User: The target is a phosphopantetheine-binding protein from Herbaspirillum, possibly a single domain of it. The site is largely helical, with adjoining loops, and mixes hydrophobic and charged residues.

Target sequence: MEWINIINEVVPYTMGGARNGVKLTGEEESFYDVGLDSLDVAALSVYLCEVLAVPPSVERNGDLGNIADMIAFLDQHAVRRNLTVPQIRALLD

Starting antibody Fv: VH: QVQLVQSGAEVKKPGSSVKVSCKASGGTFSLYLVIWVRQAPGQGLEWMGRIFLLWGTTNYAQKFQGRVTITADKSTTTAYMELSSLRSEDTAVYYCARFFLRHPRGLSIDWGQGTLVTVSS VL: DIQMTQSPSTLSASVGDRVTITCRASQSAGYSLAWYQQKPGKAPKLLIYKASNLQSGVPSRFSGSGSGTEFTLTISSLQPDDFATYYCQQYYFGKYTFGQGTKLEIK

Backbone model:
């Protein structure tokens, strides 16, 4: 599953994502462009790390609001891969 | 509930630096987002900066850029704010606060008790 | 940085009054705005987040509205416990600017 699709399955678990029906198309530069705020982005990053089993020891200097930076971080550090939509939902529900 | 306990009051001379600590206790979650806010006597709240604990990334108010450094230690669940080149105008109570947001529960903010920093000659 | 301007700076009112405090942002903050109450010697208390969501444990006489650049905090029937200073704070972009505050005093 492409990273954008995984992110779109997790976004509704943020307050802004749920409230605004946020869905990325893959053309956006920033999570702010789609109406997520800085707290939504922080929550999103935590949820993604939980779903993908990113080790808690991993640190990164990056812009949380930058979508490409988030994708690169997940591509480098995700441990749990090849998730289906039901599996993602089961980890968040 | 997370409790934030800050380091004690300090008296500093102009030109020096201060480093205030903010330790989380009583909860199982790490700090997600910590902000630092100060309040000079009789004045309003002034945001200084923030750190996203997971990423270690910071953002500072333009007024403090170059003088403030915010760091965190995930192993001790402690955030730090260091302010350099102190002036008398930096006399204030300094607060840390942790933001935690989870849908559908909403926003939770836990404040430290405040740390008085007095800058005088 | 987004600048937040509150009005009025001081407001005198009586118990039972309806009061309104406004907050203006220098650029759009969407609806990512919080309202706080602060009493002397204490840390601020969150009242409202996301412009209109009432925090758990906050009385229903408090309400918030607005989006973009204009936001309003309303207290529908002022109680003695409500005399305090109120702050707005935007948190849209990751700089978390406060308004200068509104002191609500007993008339």

How should I read the results?

Model: All structures and binding effects are computed estimates, untested by experiment. HC and LC mark the antibody's heavy and light chains, each numbered sequentially; residues without a chain label are the target's. Each round is built on, and compared with, the best design so far.

User: What comes of HC p.Leu107Ile with LC p.Gly30Arg?

Model: The modelled interface improves greatly, and both edits carry forward. HC Ile107 rests against Leu39, as leucine did. LC Arg30 hydrogen-bonds to the Asp33 backbone, where glycine had no lasting contact. That added reach may help, but neither edit is tested alone.

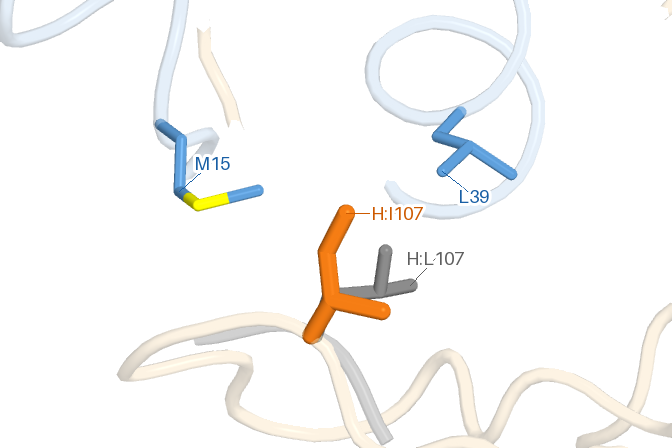
HC p.Leu107Ile beside Met15 and Leu39, with the old side chain gray, the new one orange and target residues blue. Here and below, any dashes link polar atoms that lie close in one sampled model; the description keeps to bonds found in a majority of the models.

User: And LC p.Gly94Thr?

Model: Binding is more likely, by the model, so the edit stays. Both residues only graze Tyr32 and Ser38. Elsewhere, HC Leu101 gains a backbone hydrogen bond to Tyr47 and HC Ile107 meets Met15, suggesting an indirect benefit.

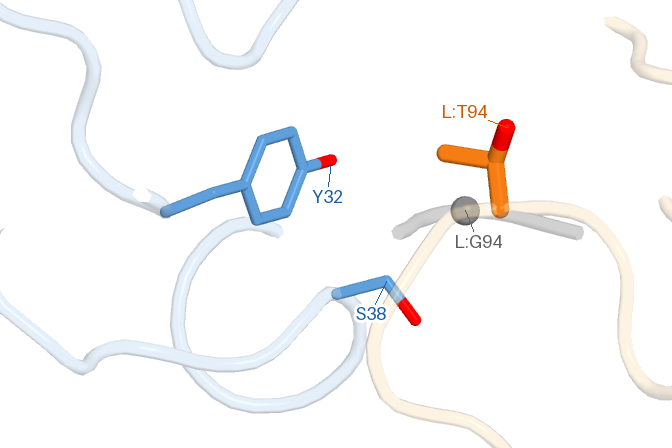
LC p.Gly94Thr with target Tyr32 and Ser38.

User: What about HC p.Phe99Val?

Model: The modelled interface is about as good as before, and the edit is not kept. Valine largely gives up phenylalanine's contact with Leu39, so that contact appears dispensable.

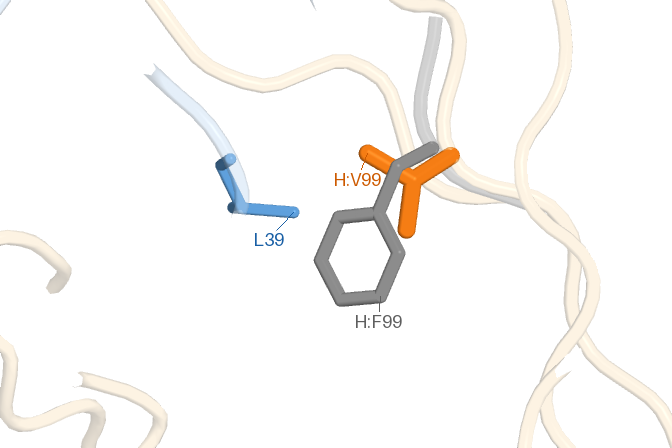
HC p.Phe99Val near target Leu39.

User: How do LC p.Ser32Asp and LC p.Tyr92Ser fare?

Model: The modelled interface deteriorates sharply. LC Ser32 hydrogen-bonded to Asp37, whereas aspartate puts like charges together. LC Ser92 loses tyrosine's packing against Tyr32, Leu36 and Asp37, and its hydrogen bonds. Repulsion and lost contact could both contribute.

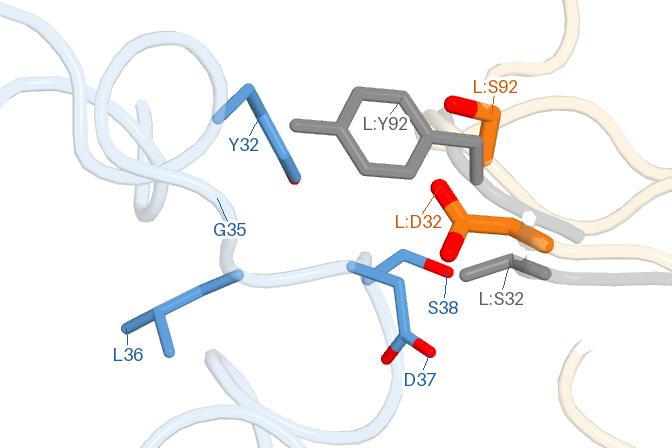
LC p.Tyr92Ser and LC p.Ser32Asp around target Tyr32, Asp37 and Ser38.

User: What happens with HC p.Ser30Asn and HC p.Phe52Arg?

Model: The model rates this design less likely to bind. HC position 30 skims Val46 either way. HC Arg52 gains a salt bridge to Asp63 and a hydrogen bond to Ser45, but abandons Val46 and Leu64. The polar gains may not repay the cost of placing charge beside hydrophobic residues.

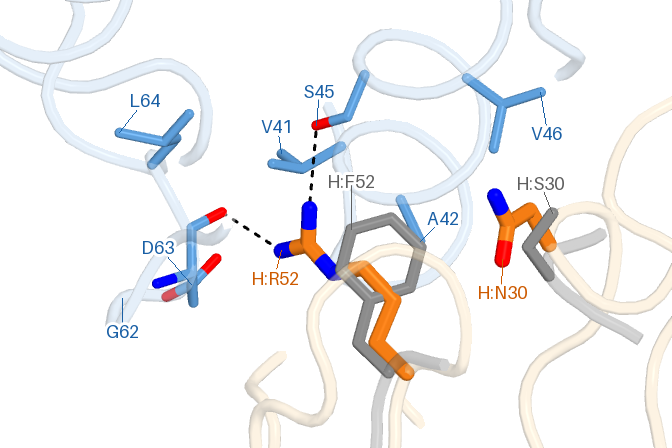
HC p.Phe52Arg and HC p.Ser30Asn with target Ser45, Val46, Asp63 and Leu64.

User: Suppose a round combines HC p.Ile107Leu, LC p.Tyr31Phe and LC p.Tyr49Trp?

Model: The modelled interface deteriorates. HC Leu107 touches Leu39 instead of Met15, while the new LC rings keep their predecessors' partners, Arg19 and Met15. HC packing against Val46, Cys49 and Glu50 shifts or lapses, but no single edit can be blamed.

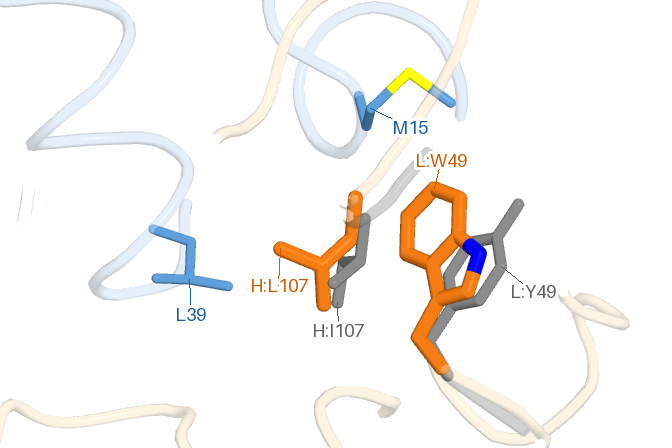
HC p.Ile107Leu and LC p.Tyr49Trp beside target Met15 and Leu39.

User: And HC p.Leu54Ile?

Model: Binding becomes less likely in the model. Both isomers touch Val46 and Cys49, and the only loss is between LC Tyr92 and Leu36. The contacts don't clearly explain this result.

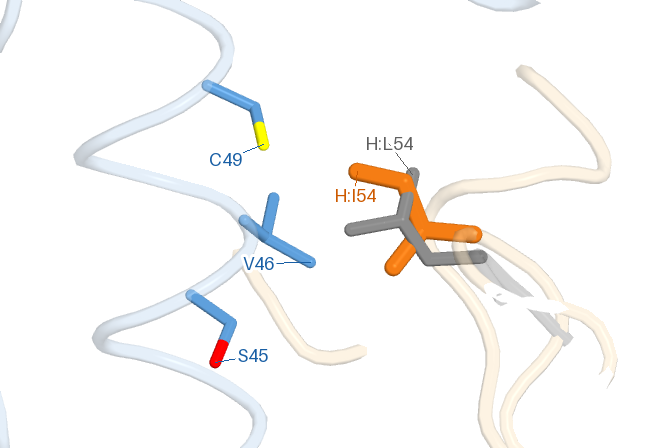
HC p.Leu54Ile with target Ser45, Val46 and Cys49.

User: What does HC p.Gly106Lys do?

Model: The predicted chance of binding hardly moves, so glycine stays. Either residue only brushes Met15. Neighboring HC Arg105 picks up Pro12 and Ala18 without evident benefit.

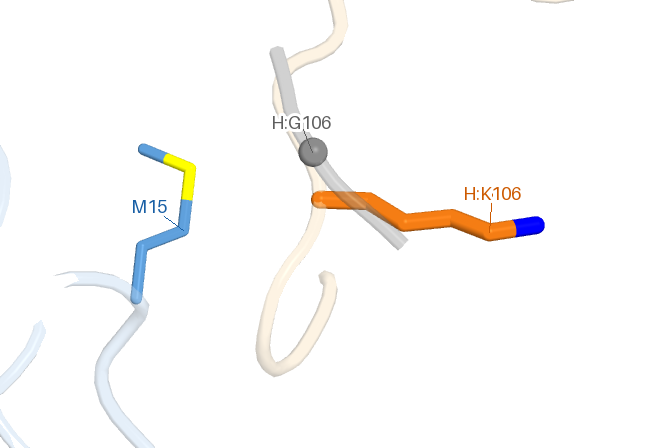
HC p.Gly106Lys near target Met15.

User: How about LC p.Tyr92Asn?

Model: The modelled interface deteriorates. Asparagine scarcely reaches Tyr32, Leu36 and Asp37, and the hydrogen bonds to the Tyr32 and Ser38 backbones disappear. As a lone edit, it suggests that a small polar residue cannot replace this ring.

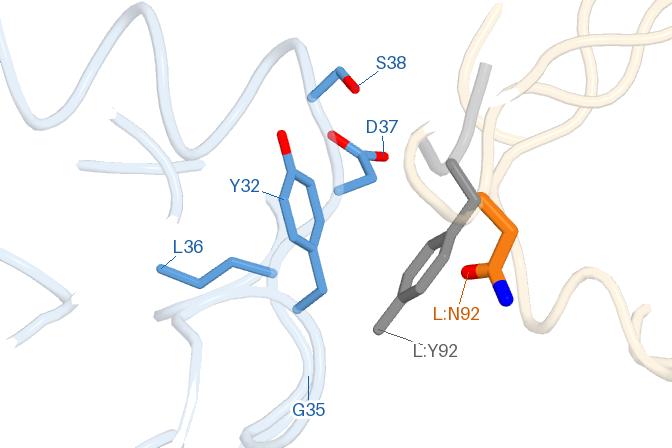
LC p.Tyr92Asn among target Tyr32, Leu36, Asp37 and Ser38.

User: What follows from HC p.Trp55Tyr, HC p.Arg102Leu and LC p.Phe93Asn?

Model: This design is far less likely to bind, by the model. HC Tyr55 keeps Arg60 and Phe73 but loses much of tryptophan's surroundings, including Leu64 and Met70. HC Leu102 forfeits the Glu50 salt bridge, and LC Asn93 loses the ring contact with Tyr32. These losses probably add up.

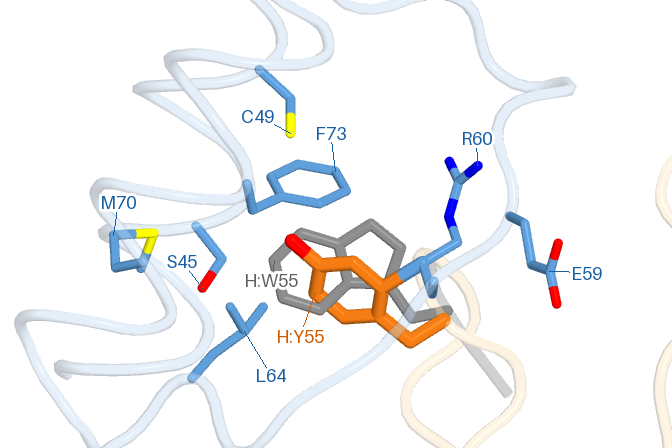
HC p.Trp55Tyr with target Arg60, Leu64, Met70 and Phe73.

User: And HC p.Phe52Leu, HC p.Trp55Phe and LC p.Tyr96Trp?

Model: The modelled interface improves, making this the best design so far. HC Leu52 withdraws to a glancing touch on Ala42. HC Phe55 retains tryptophan's partners except Met70 and adds a backbone-to-backbone hydrogen bond with Arg60. LC Trp96, like tyrosine, bonds to Ser38 and covers Leu39. The HC loop may seat better, but the credit belongs to the combination.

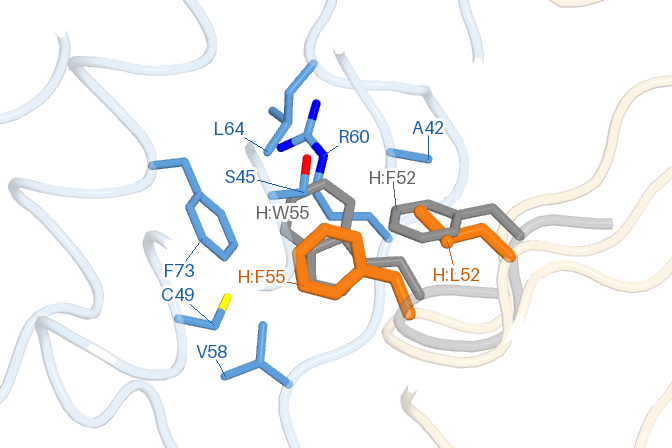
HC p.Trp55Phe and HC p.Phe52Leu with target Ala42, Arg60, Leu64 and Phe73.

User: What about HC p.Phe55Tyr?

Model: By the model, binding is less likely. Tyrosine keeps most contacts but loses Glu59, and nearby HC Thr57 lets go of Arg60 and Gly62. The added hydroxyl may fit poorly in this partly hydrophobic pocket.

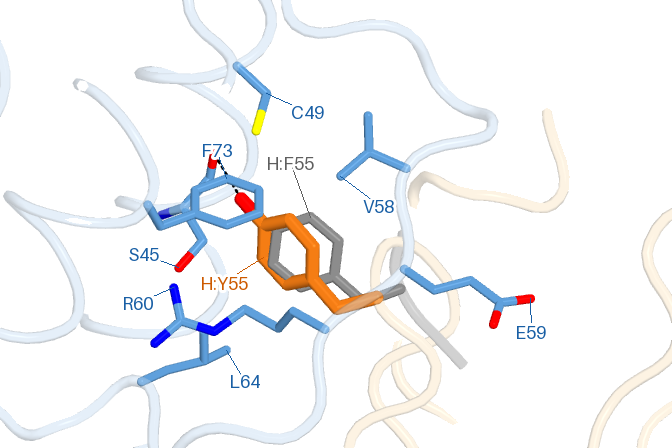
HC p.Phe55Tyr among target Glu59, Arg60, Leu64 and Phe73.

User: How does a round of HC p.Thr57Tyr, HC p.Arg102Leu and LC p.Arg30Phe go?

Model: The modelled interface deteriorates. HC Tyr57 trades a hydrogen bond to the Arg60 backbone for one to Gly62. HC Leu102 lies against Val46 and Tyr47 but lacks arginine's bonds to Glu50, Leu91 and Leu92. LC Phe30 loses Asp33. The new packing apparently cannot replace those polar links.

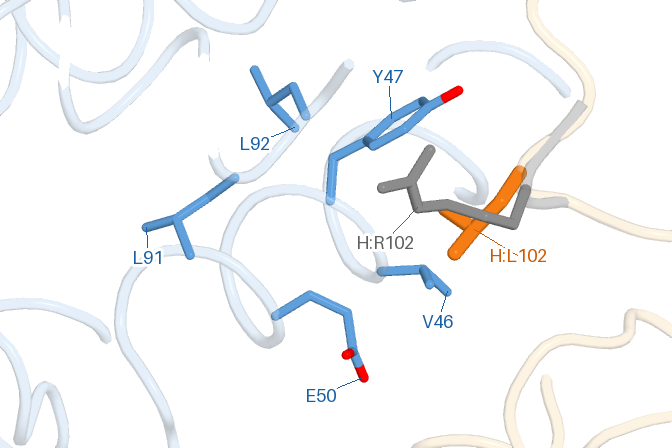
HC p.Arg102Leu with target Val46, Tyr47, Glu50, Leu91 and Leu92.

User: And HC p.Thr57Tyr with LC p.Ser32Lys and LC p.Tyr91Thr?

Model: Binding is predicted to be far less likely. No reliable arrangement of the complex emerges, so new contacts are unknown. Previously, HC Thr57 held Arg60, LC Ser32 bonded to Asp37, and LC Tyr91 covered Asp37 and Leu39.

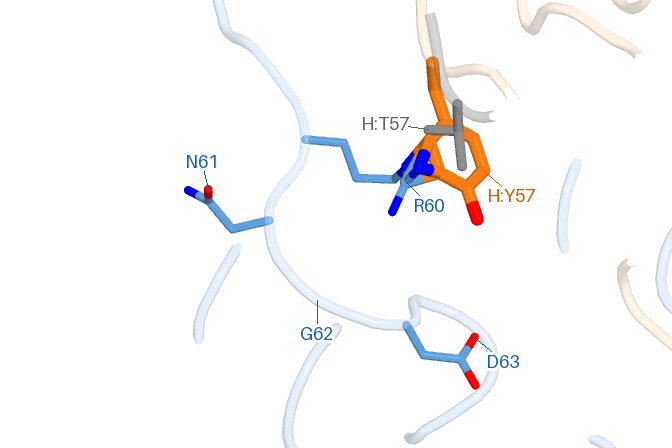
HC p.Thr57Tyr near target Arg60, Asn61, Gly62 and Asp63.

User: What does LC p.Tyr31Glu change?

Model: The design is about as likely to bind in the model, and tyrosine stays. Glutamate replaces ring packing against Arg19 with a salt bridge, seemingly an even trade.

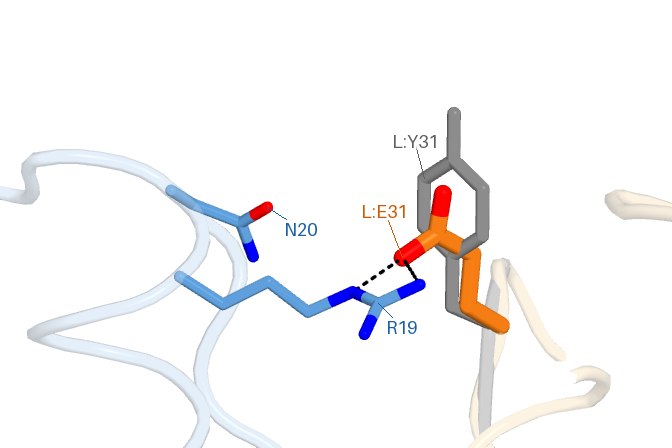
LC p.Tyr31Glu beside target Arg19 and Asn20.

User: What of HC p.Gly106Ile, LC p.Arg30Val and LC p.Ser32Lys?

Model: The modelled chance of binding falls steeply. The antibody cannot be placed with confidence, leaving the fate of the LC bonds to Asp33 and Asp37 unclear. Both unplaceable designs carry LC Lys32, which may be too long despite its complementary charge, though it is never tested alone.

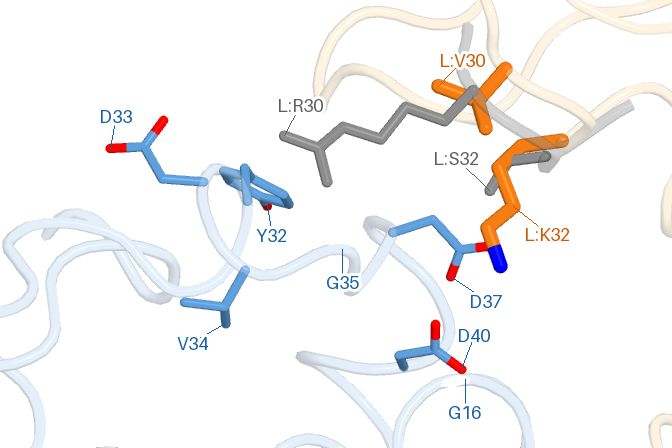
LC p.Ser32Lys and LC p.Arg30Val with target Asp33, Asp37 and Asp40.

User: How about HC p.Arg50Val, HC p.Thr57Ile and HC p.Arg102Ser?

Model: The modelled interface deteriorates severely. HC Val50 loses a faint touch on Ser38. HC Ile57 meets Arg60 but has no hydroxyl to bond with it. HC Ser102 merely grazes Tyr47, giving up Glu50, Leu91 and Leu92. Lost polar anchoring is a plausible cause.

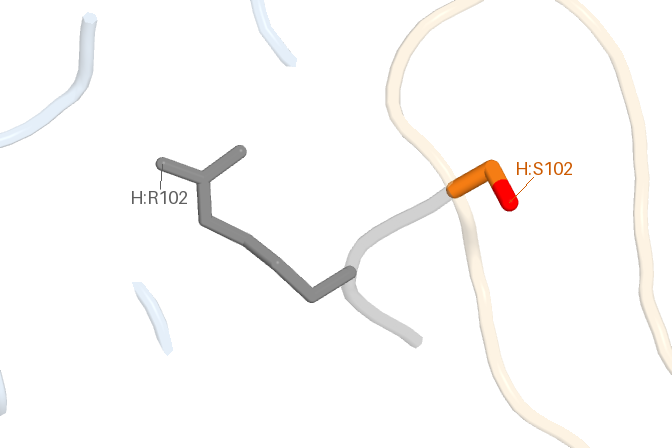
HC p.Arg102Ser, with the old binder laid onto the new pose and no target residue close enough to draw.

User: Which design is best overall?

Model: It carries HC p.Phe52Leu, HC p.Trp55Phe, HC p.Leu107Ile, LC p.Gly30Arg, LC p.Gly94Thr and LC p.Tyr96Trp. By the model, it is far more likely to bind than the starting antibody, and its interface is confidently predicted.

Its sequence: VH: QVQLVQSGAEVKKPGSSVKVSCKASGGTFSLYLVIWVRQAPGQGLEWMGRILLLFGTTNYAQKFQGRVTITADKSTTTAYMELSSLRSEDTAVYYCARFFLRHPRGISIDWGQGTLVTVSS VL: DIQMTQSPSTLSASVGDRVTITCRASQSARYSLAWYQQKPGKAPKLLIYKASNLQSGVPSRFSGSGSGTEFTLTISSLQPDDFATYYCQQYYFTKWTFGQGTKLEIK

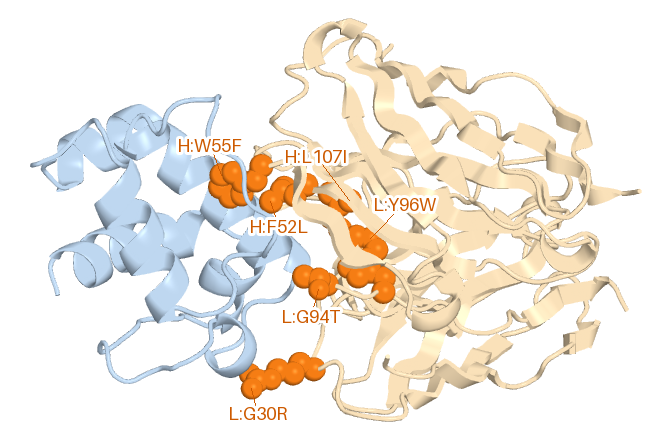
The whole final complex, target pale blue and binder pale orange, with side chains that differ from the start as orange spheres.

User: What does this target want from a binder?

Model: Around Tyr32 and the stretch from Asp37 to Asp40, the predictions favor aromatics at LC positions 91, 92, 93 and 96, with the clearest evidence for LC Tyr92. Small, neutral LC Ser32 and positive LC Lys50 meet the acidic residues there, and LC Arg30 reaches the Asp33 backbone.

Near Cys49, Leu64 and Phe73, they favor HC Leu54 and HC Phe55, with HC Thr57 bonding to the Arg60 backbone. HC Arg102 supplies a long, positive side chain for Glu50, though its support comes only from combined edits. HC positions 99 and 106 and LC position 31 appear more tolerant.

The predictions weigh against isoleucine at HC 54, tyrosine at HC 55 and small polar residues at LC 92. Less directly, they also disfavor either charge at LC 32, arginine at HC 52 and removing the arginine at HC 102.